An arginine on a loop, met by two binder glutamates, marks one end of this site on the 3-keto-disaccharide hydrolase domain-containing protein from Armatimonas. The binder is a 63-residue minibinder that lays two helices across the surface. All complexes here are modelled, and the binding outcomes are predicted from them rather than measured.

Target: MKALLALGAALFLAADPTPLFDGKTLTGWTTVAGKPIASGWEVADGTLHRATRAMDIVTEKTYDSFDLSFEWKVAPGTNSGLKYHFGKYGNSMVGIEYQLIDAAGAGDNHGKHSVGSIYDLFAADPKVLPKPAGEWNQSRIVVKEKKITHYLNGKKTAEVVLGSPEWNEALAKSKFKNQPDFGTKPGKILLQEHGGEVWFRNLNLTELPRSPK

Starting binder: MADFYALPAAEKHRRYDEYAAELYRLFASPDQDENEAEIKALERLLMEMIFAIWESDEEEERR

Predicted complex (target, then binder):
């Protein structure tokens, strides 16, 4: 007699989007040391503004697979960044970076260091350009299983699979070459202070389930 | 920094807070050019202290 097949379907339910920034407070954010944010980051009109020299800020929570959308604007000459999977790798605290820079006025902003690049690993598509300083850009980061995809203003800028041969080759040539597990762990979202002024708004993260295998 | 790594987690946090308060005072100072070397040194020190703090907090959570 034929054995009964149990048809099992793994239900992959994406979580509802969670505002990483509530538009009113810094609830859910700390310095990298886990401390309250004393100065330099201001909240006004639904906008998180790095107005003056400050320490970097991170989410209290860590995230693994996610779909993160955010809007950002920079003053002329500003260099900033959004990091994810931020945490300890070897003896360093680092994360995968979506580069945020004034492409017209700030220094090292080409290739692997351009807006929308996977910083120091994979160049952004050179046909996809940011809006000028003072104008809002919309960005999106999707980390699904091991695939990382960056978008700028609705267009894909970079895509790679963590642990692939091309990832490993890029890693070995990068500033992260001494952290062979770089970027592979769940980690925090970090907003970088690196001079100038940056604004963020509408930071929304949807946690994605891992695929069953 | 060797002595810092040996401190209990709570003491690491207290020491960090002292240096962080000094960095915030320097950020607010109108003499930024005169203080830039001190700011850079404190930023480096605080990052090393953060790494040690994260390790201590992880050990406490494992207990």
């Amino acid at each position: 007699m034929k054995a009964l097949l149990a048809l099992g379907a793994a239900l992959f339910l994406a979580a509802d989007p969670t505002p990483l920034f509530d538009g009113k407070t810094l609830t859910g954010w700390t310095t990298v040391a886990g401390k309250p944010i004393a100065s330099g980051w201001e909240v006004a009109d639904g906008t998180l503004h790095r107005a003056t020299r400050a320490m970097d800020i991170v989410t209290e929570k860590t995230y693994d697979s996610f779909d993160l959308s955010f809007e950002w604007k920079v003053a002329p000459g500003t260099n900033s960044g959004l990091k994810y999977h931020f945490g300890k790798y070897g003896n360093s605290m680092v994360g995968i970076e979506y580069q945020l820079i004034d492409a017209a006025g700030a220094g090292d902003n080409h290739g692997k260091h351009s807006v929308g690049s996977i910083y120091d690993l994979f160049a952004a598509d050179p046909k996809v350009l940011p809006k000028p300083a003072g104008e809002w850009n919309q960005s999106r980061i999707v980390v699904k299983e091991k695939k990382i995809t960056h978008y700028l203003n609705g267009k894909k800028t970079a895509e790679v699979v963590l642990g692939s041969p091309e990832w490993n080759e890029a890693l070995a040539k990068s500033k992260f070459k001494n952290q062979p597990d770089f970027g592979t762990k769940p980690g925090k979202i970090l907003l970088q202070e690196h001079g100038g002024e940056v604004w963020f708004r509408n930071l929304n993260l949807t946690e994605l389930p891992r695929s069953p295998k | 920094m060797a002595d810092f790594y040996a401190l209990p987690a709570a003491e690491k946090h207290r020491r960090y807070d002292e240096y962080a308060a000094e960095l915030y005072r320097l950020f607010a100072s109108p003499d930024q050019d005169e203080n830039e070397a001190e700011i850079k040194a404190l930023e480096r020190l605080l990052m090393e202290m953060i790494f040690a703090i994260w390790e201590s907090d992880e050990e406490e959570e494992r207990r």

Binder helix 1 runs past target Lys35, Ala38 and Met55. Helix 2 stretches from that arginine, target Arg53, across the nonpolar Val32 and Met93 to Lys88. Every replacement is in the binder, and each variant is compared with the baseline, the best design so far.

## Variant 1

Tyr16 to Trp, Phe27 to Leu and Glu55 to Asp sharply decrease predicted affinity. The original side chains touch target Ala33 and Lys35, Arg53 and Ala54, and Lys88, respectively. Reshaping all three may spoil the fit, but no reliable pose emerges to show how.

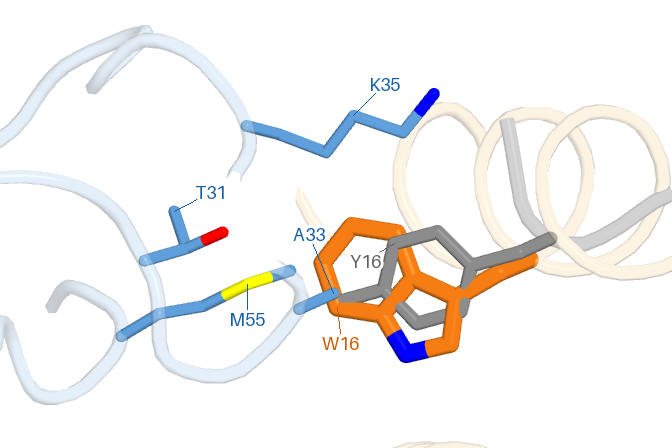
Tyr16 to Trp near target Ala33 and Lys35, with the old side chain gray, the new orange and target residues blue. Only one of the repeated predictions is pictured each time, with dashes for its possible hydrogen bonds; a bond that most other predictions lack is treated as absent in the text.

## Variant 2

Leu23 to Phe, Glu55 to Asp and Glu58 to Tyr are predicted to weaken binding greatly. The model cannot place this variant with confidence. Removing Glu58's salt bridge to target Lys88, while shortening the neighbouring acid, is a plausible cause.

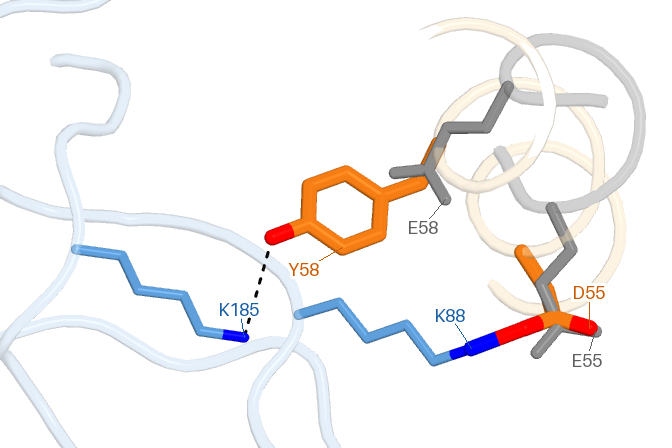
Glu55 to Asp and Glu58 to Tyr, with target Lys88 and Lys185.

## Variant 3

Phe27 to Leu, Ile50 to Thr and Phe51 to His leave predicted affinity about unchanged, and the baseline stays. Leu27 gives up target Ala54 and Thr50 gives up target Met93. His51 keeps the contacts with target Lys88, Asn91 and Met93, suggesting that another flat ring can serve here.

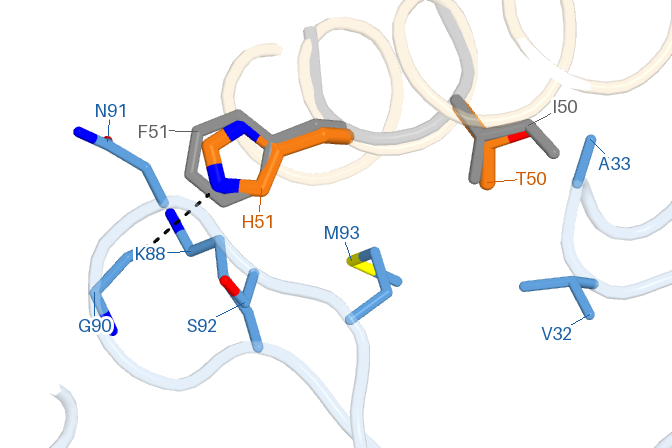
Phe51 to His and Ile50 to Thr, with target Val32, Lys88 and Met93.

## Variant 4

With Asp17 to Phe, Leu23 to Tyr and Glu36 to Leu, the design is far less likely to bind, by the model. Its pose is uncertain, but nonpolar side chains cannot reproduce the two acids' salt bridges to target Lys35 and Arg53.

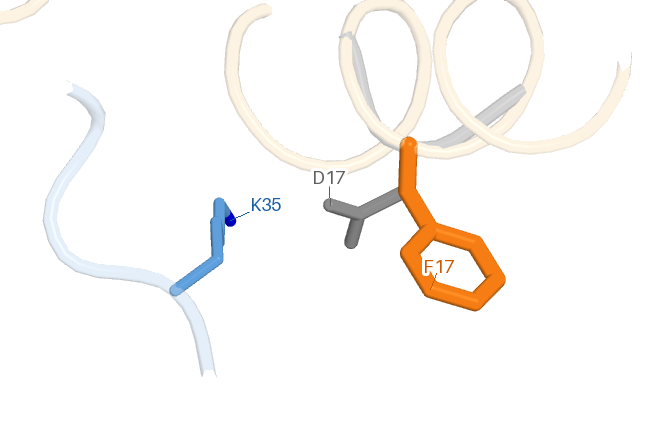
Asp17 to Phe beside target Lys35, overlaid on the baseline pose.

## Variant 5

Tyr16 to Phe, Glu43 to Asn and Ile50 to Trp are expected to hurt badly. No dependable pose results. Asn43 lacks the charge that pairs with target Arg53, and tryptophan may crowd target Val32, Ala33 and Met93, where Ile50 rests.

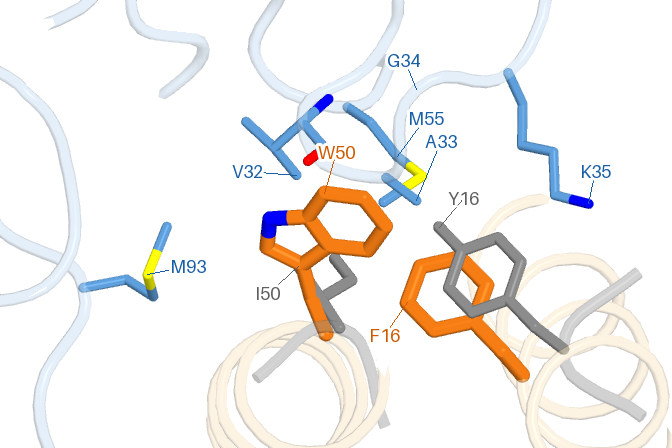
Ile50 to Trp and Tyr16 to Phe, with target Val32, Ala33, Lys35 and Met93.

## Variant 6

Leu23 to Phe, Gln32 to Met and Leu46 to Arg are predicted to destabilize the complex. Phe23 and Arg46 both lie against target Met55, and Met32 reaches target Arg53. New hydrogen bonds appear, but Glu36's lost salt bridge and a charge beside the nonpolar target Met55 may outweigh them.

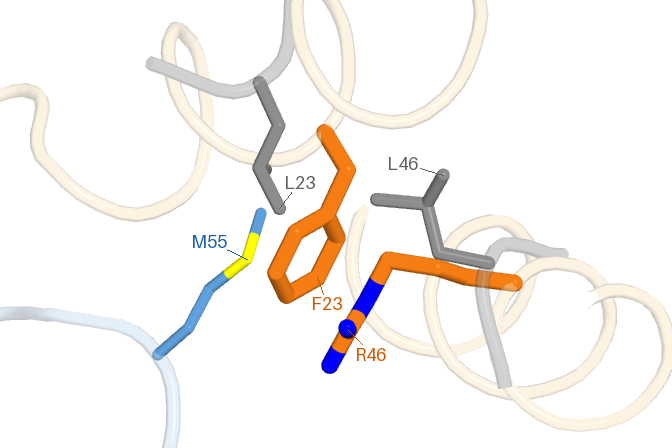
Leu23 to Phe and Leu46 to Arg around target Met55.

## Variant 7

Tyr24 to Glu, Arg44 to Ala and Ile50 to Ala increase predicted affinity. Glu24 trades contact with target Met55 for a hydrogen bond to target Ser39. Ala50 lets go of target Met93, while binder Met47 and Phe51 gain target Val32 and Ser92, perhaps because helix 2 settles closer. Position 44 has no lasting contact either way. All three replacements enter the baseline, their separate contributions unknown.

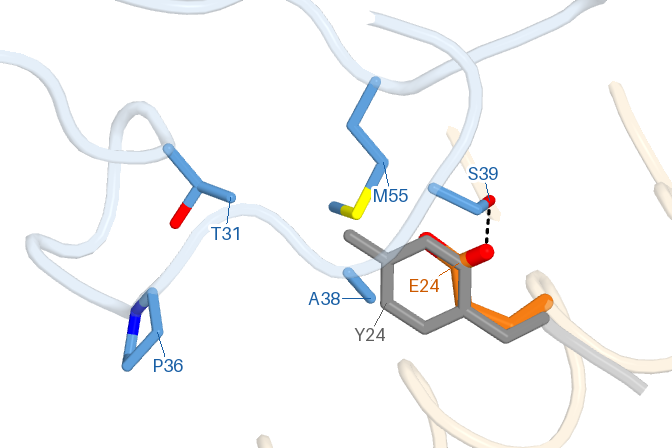
Tyr24 to Glu, with target Ala38, Ser39 and Met55.

## Variant 8

Phe27 to Ile, Ile39 to Trp and Lys40 to Asp are predicted to weaken binding. Removing Lys40 should relieve repulsion with target Arg53, yet both Glu36 and Glu43 lose their salt bridges to it. The bulky Trp39, now against that arginine, may disturb the pairing.

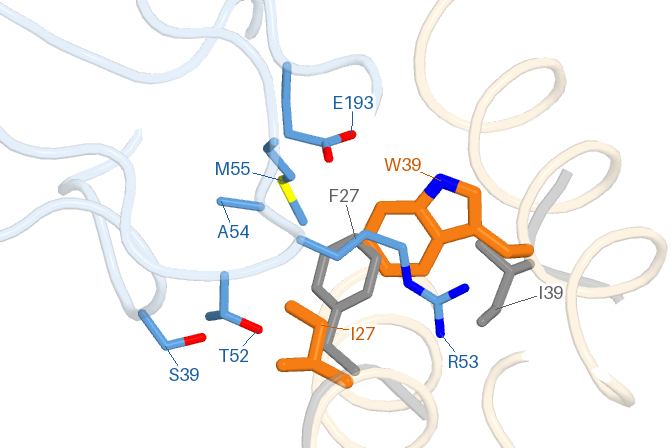
Phe27 to Ile and Ile39 to Trp near target Arg53 and Ala54.

## Variant 9

Tyr16 to Ala, Glu24 to Asp and Phe27 to Leu bring a large decrease in predicted affinity. Asp24 still hydrogen-bonds to target Ser39, but Ala16 leaves target Ala33 and only grazes Lys35. Since Leu27 is tolerated in variant 3, the missing tyrosine ring is the likelier cause.

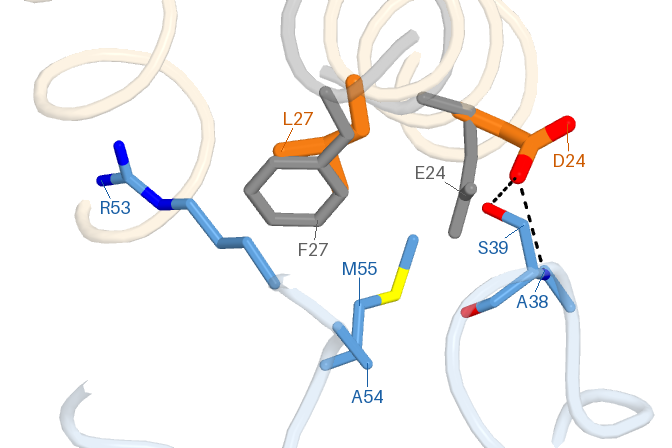
Glu24 to Asp and Phe27 to Leu, with target Ser39 and Arg53.

## Variant 10

Glu36 to Met, Phe51 to Tyr and Glu58 to Phe are predicted to destabilize the complex severely. Tyr51 adds hydrogen bonds to target Asn91 and the Gly90 backbone. These apparently cannot repay the salt bridges lost at target Arg53 and Lys88.

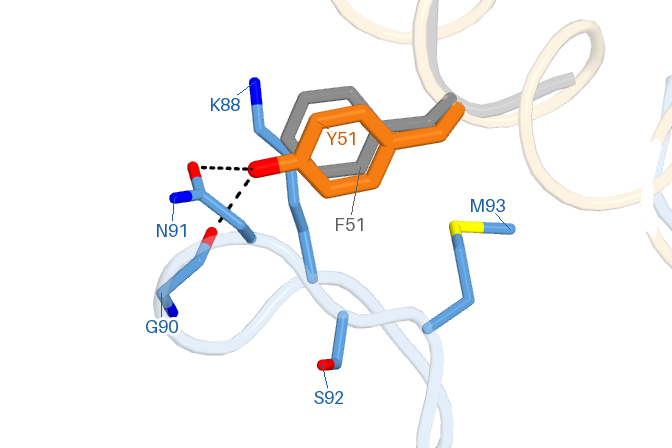
Phe51 to Tyr beside target Gly90 and Asn91.

## Variant 11

Glu36 to Gln, Lys40 to Leu and Ile53 to Gly are expected to hurt. Gln36 offers target Arg53 a hydrogen bond in place of a salt bridge. Binder Trp54 also loses its hydrogen bond to the target Val32 backbone, possibly because the adjacent glycine loosens the helix.

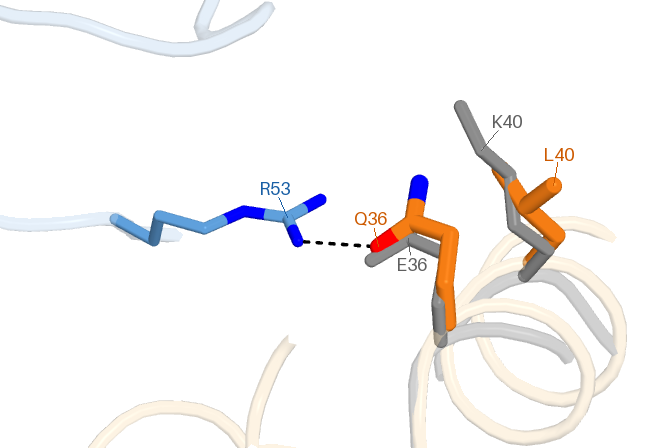
Glu36 to Gln and Lys40 to Leu near target Arg53.

## Variant 12

Tyr5 to Arg, Gln32 to Met and Ala52 to Gly are predicted to strengthen binding, and all three are carried forward. Met32 lies against target Arg53, whose flat head and hydrocarbon stem can accept nonpolar neighbours, while binder Ile39 recedes. Arg5, in a loop, only brushes target Asn91, and Gly52 has no steady partner. Met32 also occurs in the unfavorable variant 6, so the contacts do not fully explain the gain.

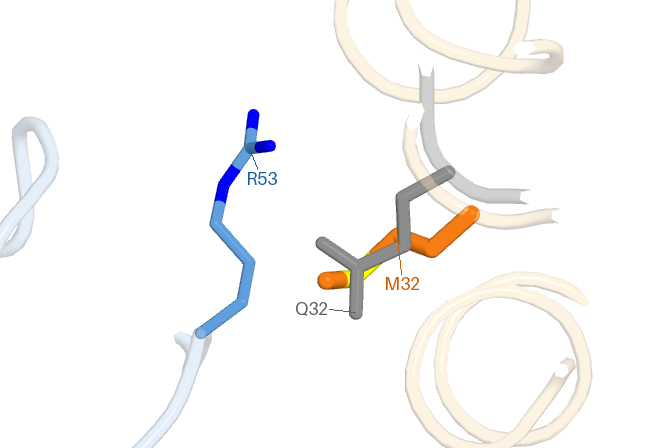
Gln32 to Met beside target Arg53.

## Variant 13

Glu24 to Tyr, Phe51 to Ile and Ile53 to Leu make binding less likely, by the model. Tyr24 hydrogen-bonds to the target Ala38 backbone instead of Ser39. Ile51 loses the target's Gly90 and Asn91, suggesting that a branched side chain covers this loop less well than a ring.

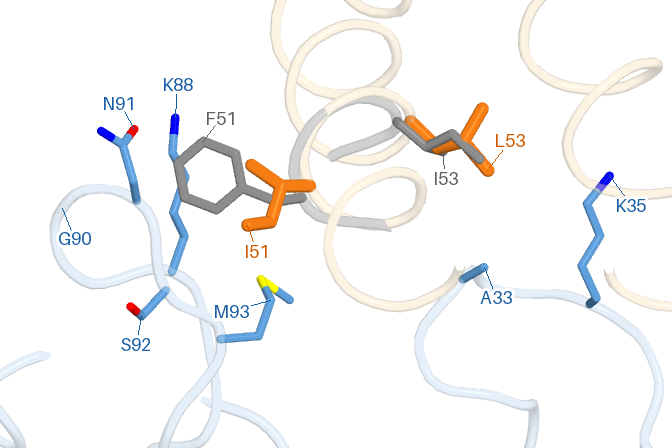
Phe51 to Ile and Ile53 to Leu, with target Ala33, Lys35, Asn91 and Met93.

## Variant 14

With His13 to Glu, Ala20 to Tyr and Ile39 to Trp, predicted affinity decreases steeply. Glu13 forms a salt bridge with target Lys35, and Tyr20 reaches target Thr31, Ala38 and Met55. However, both salt bridges to target Arg53 vanish, as in variant 8, again casting suspicion on Trp39.

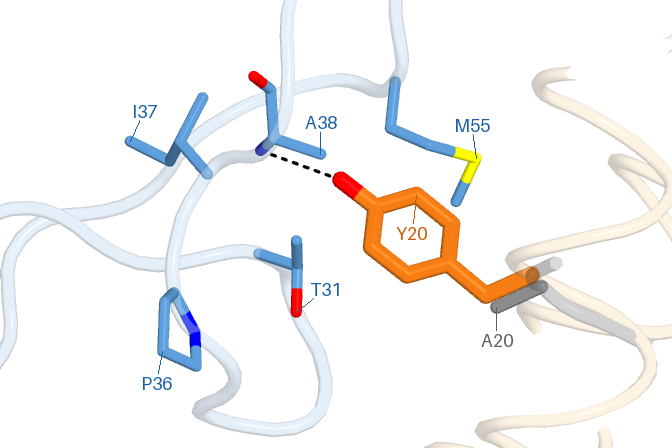
Ala20 to Tyr among target Thr31, Ala38 and Met55.

## Variant 15

Glu24 to Leu, Glu48 to Ala and Phe51 to Ile are predicted to weaken binding. Leucine cannot keep the hydrogen bond to target Ser39, and position 48 makes no steady contact. As in variant 13, Ile51 comes with Trp54 losing target Phe86 and Lys88, although both variants also remove Glu24.

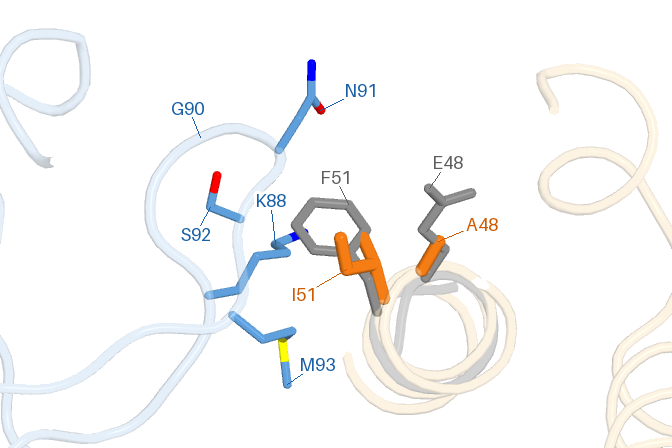
Phe51 to Ile and Glu48 to Ala, with target Lys88, Asn91 and Met93.

## Variant 16

Phe27 to Thr, Glu43 to Asp and Ala50 to Val are expected to hurt greatly. Asp43 keeps its salt bridge and Val50 gains target Met93, but Thr27 loses target Ala54. Binder Tyr16, Glu24 and Met32 each shed a contact too, hinting that the helices sit less snugly.

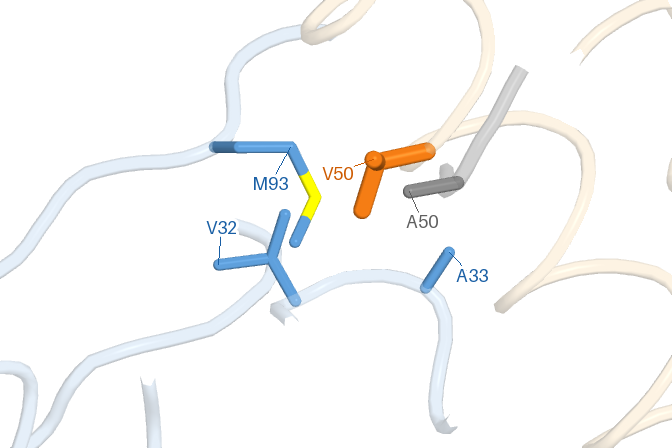
Ala50 to Val, with target Val32, Ala33 and Met93.

## Variant 17

Phe27 to Gln, Ile53 to Gly and Glu55 to Gln leave the design much less likely to bind, by the model. No trustworthy pose is found. Losing a ring beside target Arg53, an acid beside target Lys88 and some helix rigidity could each contribute.

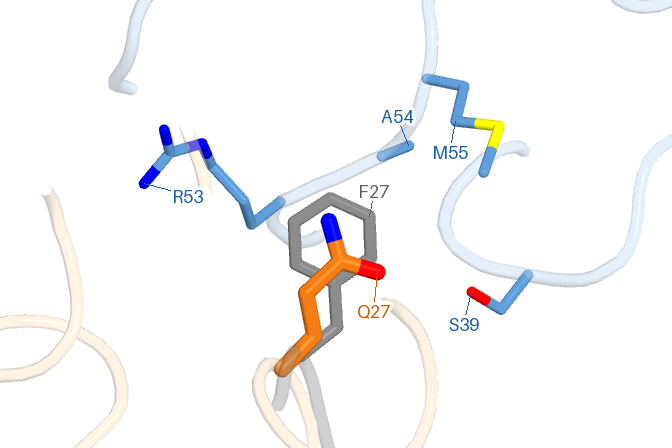
Phe27 to Gln near target Arg53 and Ala54, overlaid on the baseline pose.

## What the target wants

The best design is variant 12, with predicted binding far stronger than the start's. It carries Tyr5 to Arg, Tyr24 to Glu, Gln32 to Met, Arg44 to Ala, Ile50 to Ala and Ala52 to Gly.

Final binder: MADFRALPAAEKHRRYDEYAAELERLFASPDMDENEAEIKALEALLMEMAFGIWESDEEEERR

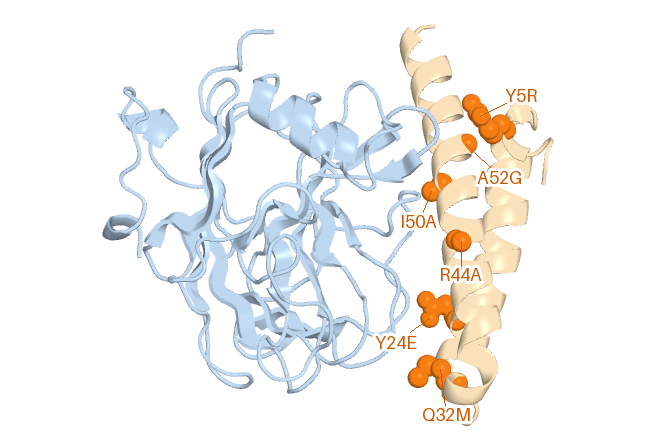
The final complex, with the target pale blue, the binder pale orange and side chains that differ from the start as orange spheres.

Because replacements come in groups, preferences at single positions are inferences. The predictions favor binder acids facing the target's positive charges: Asp17 at Lys35, Glu36 and Glu43 at Arg53, and Glu55 and Glu58 at Lys88. They also favor binder rings on the target's surface: Tyr16 over Ala33 and Lys35, Phe51 along the Asn91 loop, and Trp54 between Val32 and Phe86.

Elsewhere on the binder, the preferred pattern is nonpolar side chains at 23, 27, 32 and 47, a small residue at 50, and a hydrogen-bond partner for target Ser39 at 24. The predictions argue against tryptophan at 39, stripping the ring from 16 or 51, and buying extra contacts at the price of the salt bridges to target Arg53.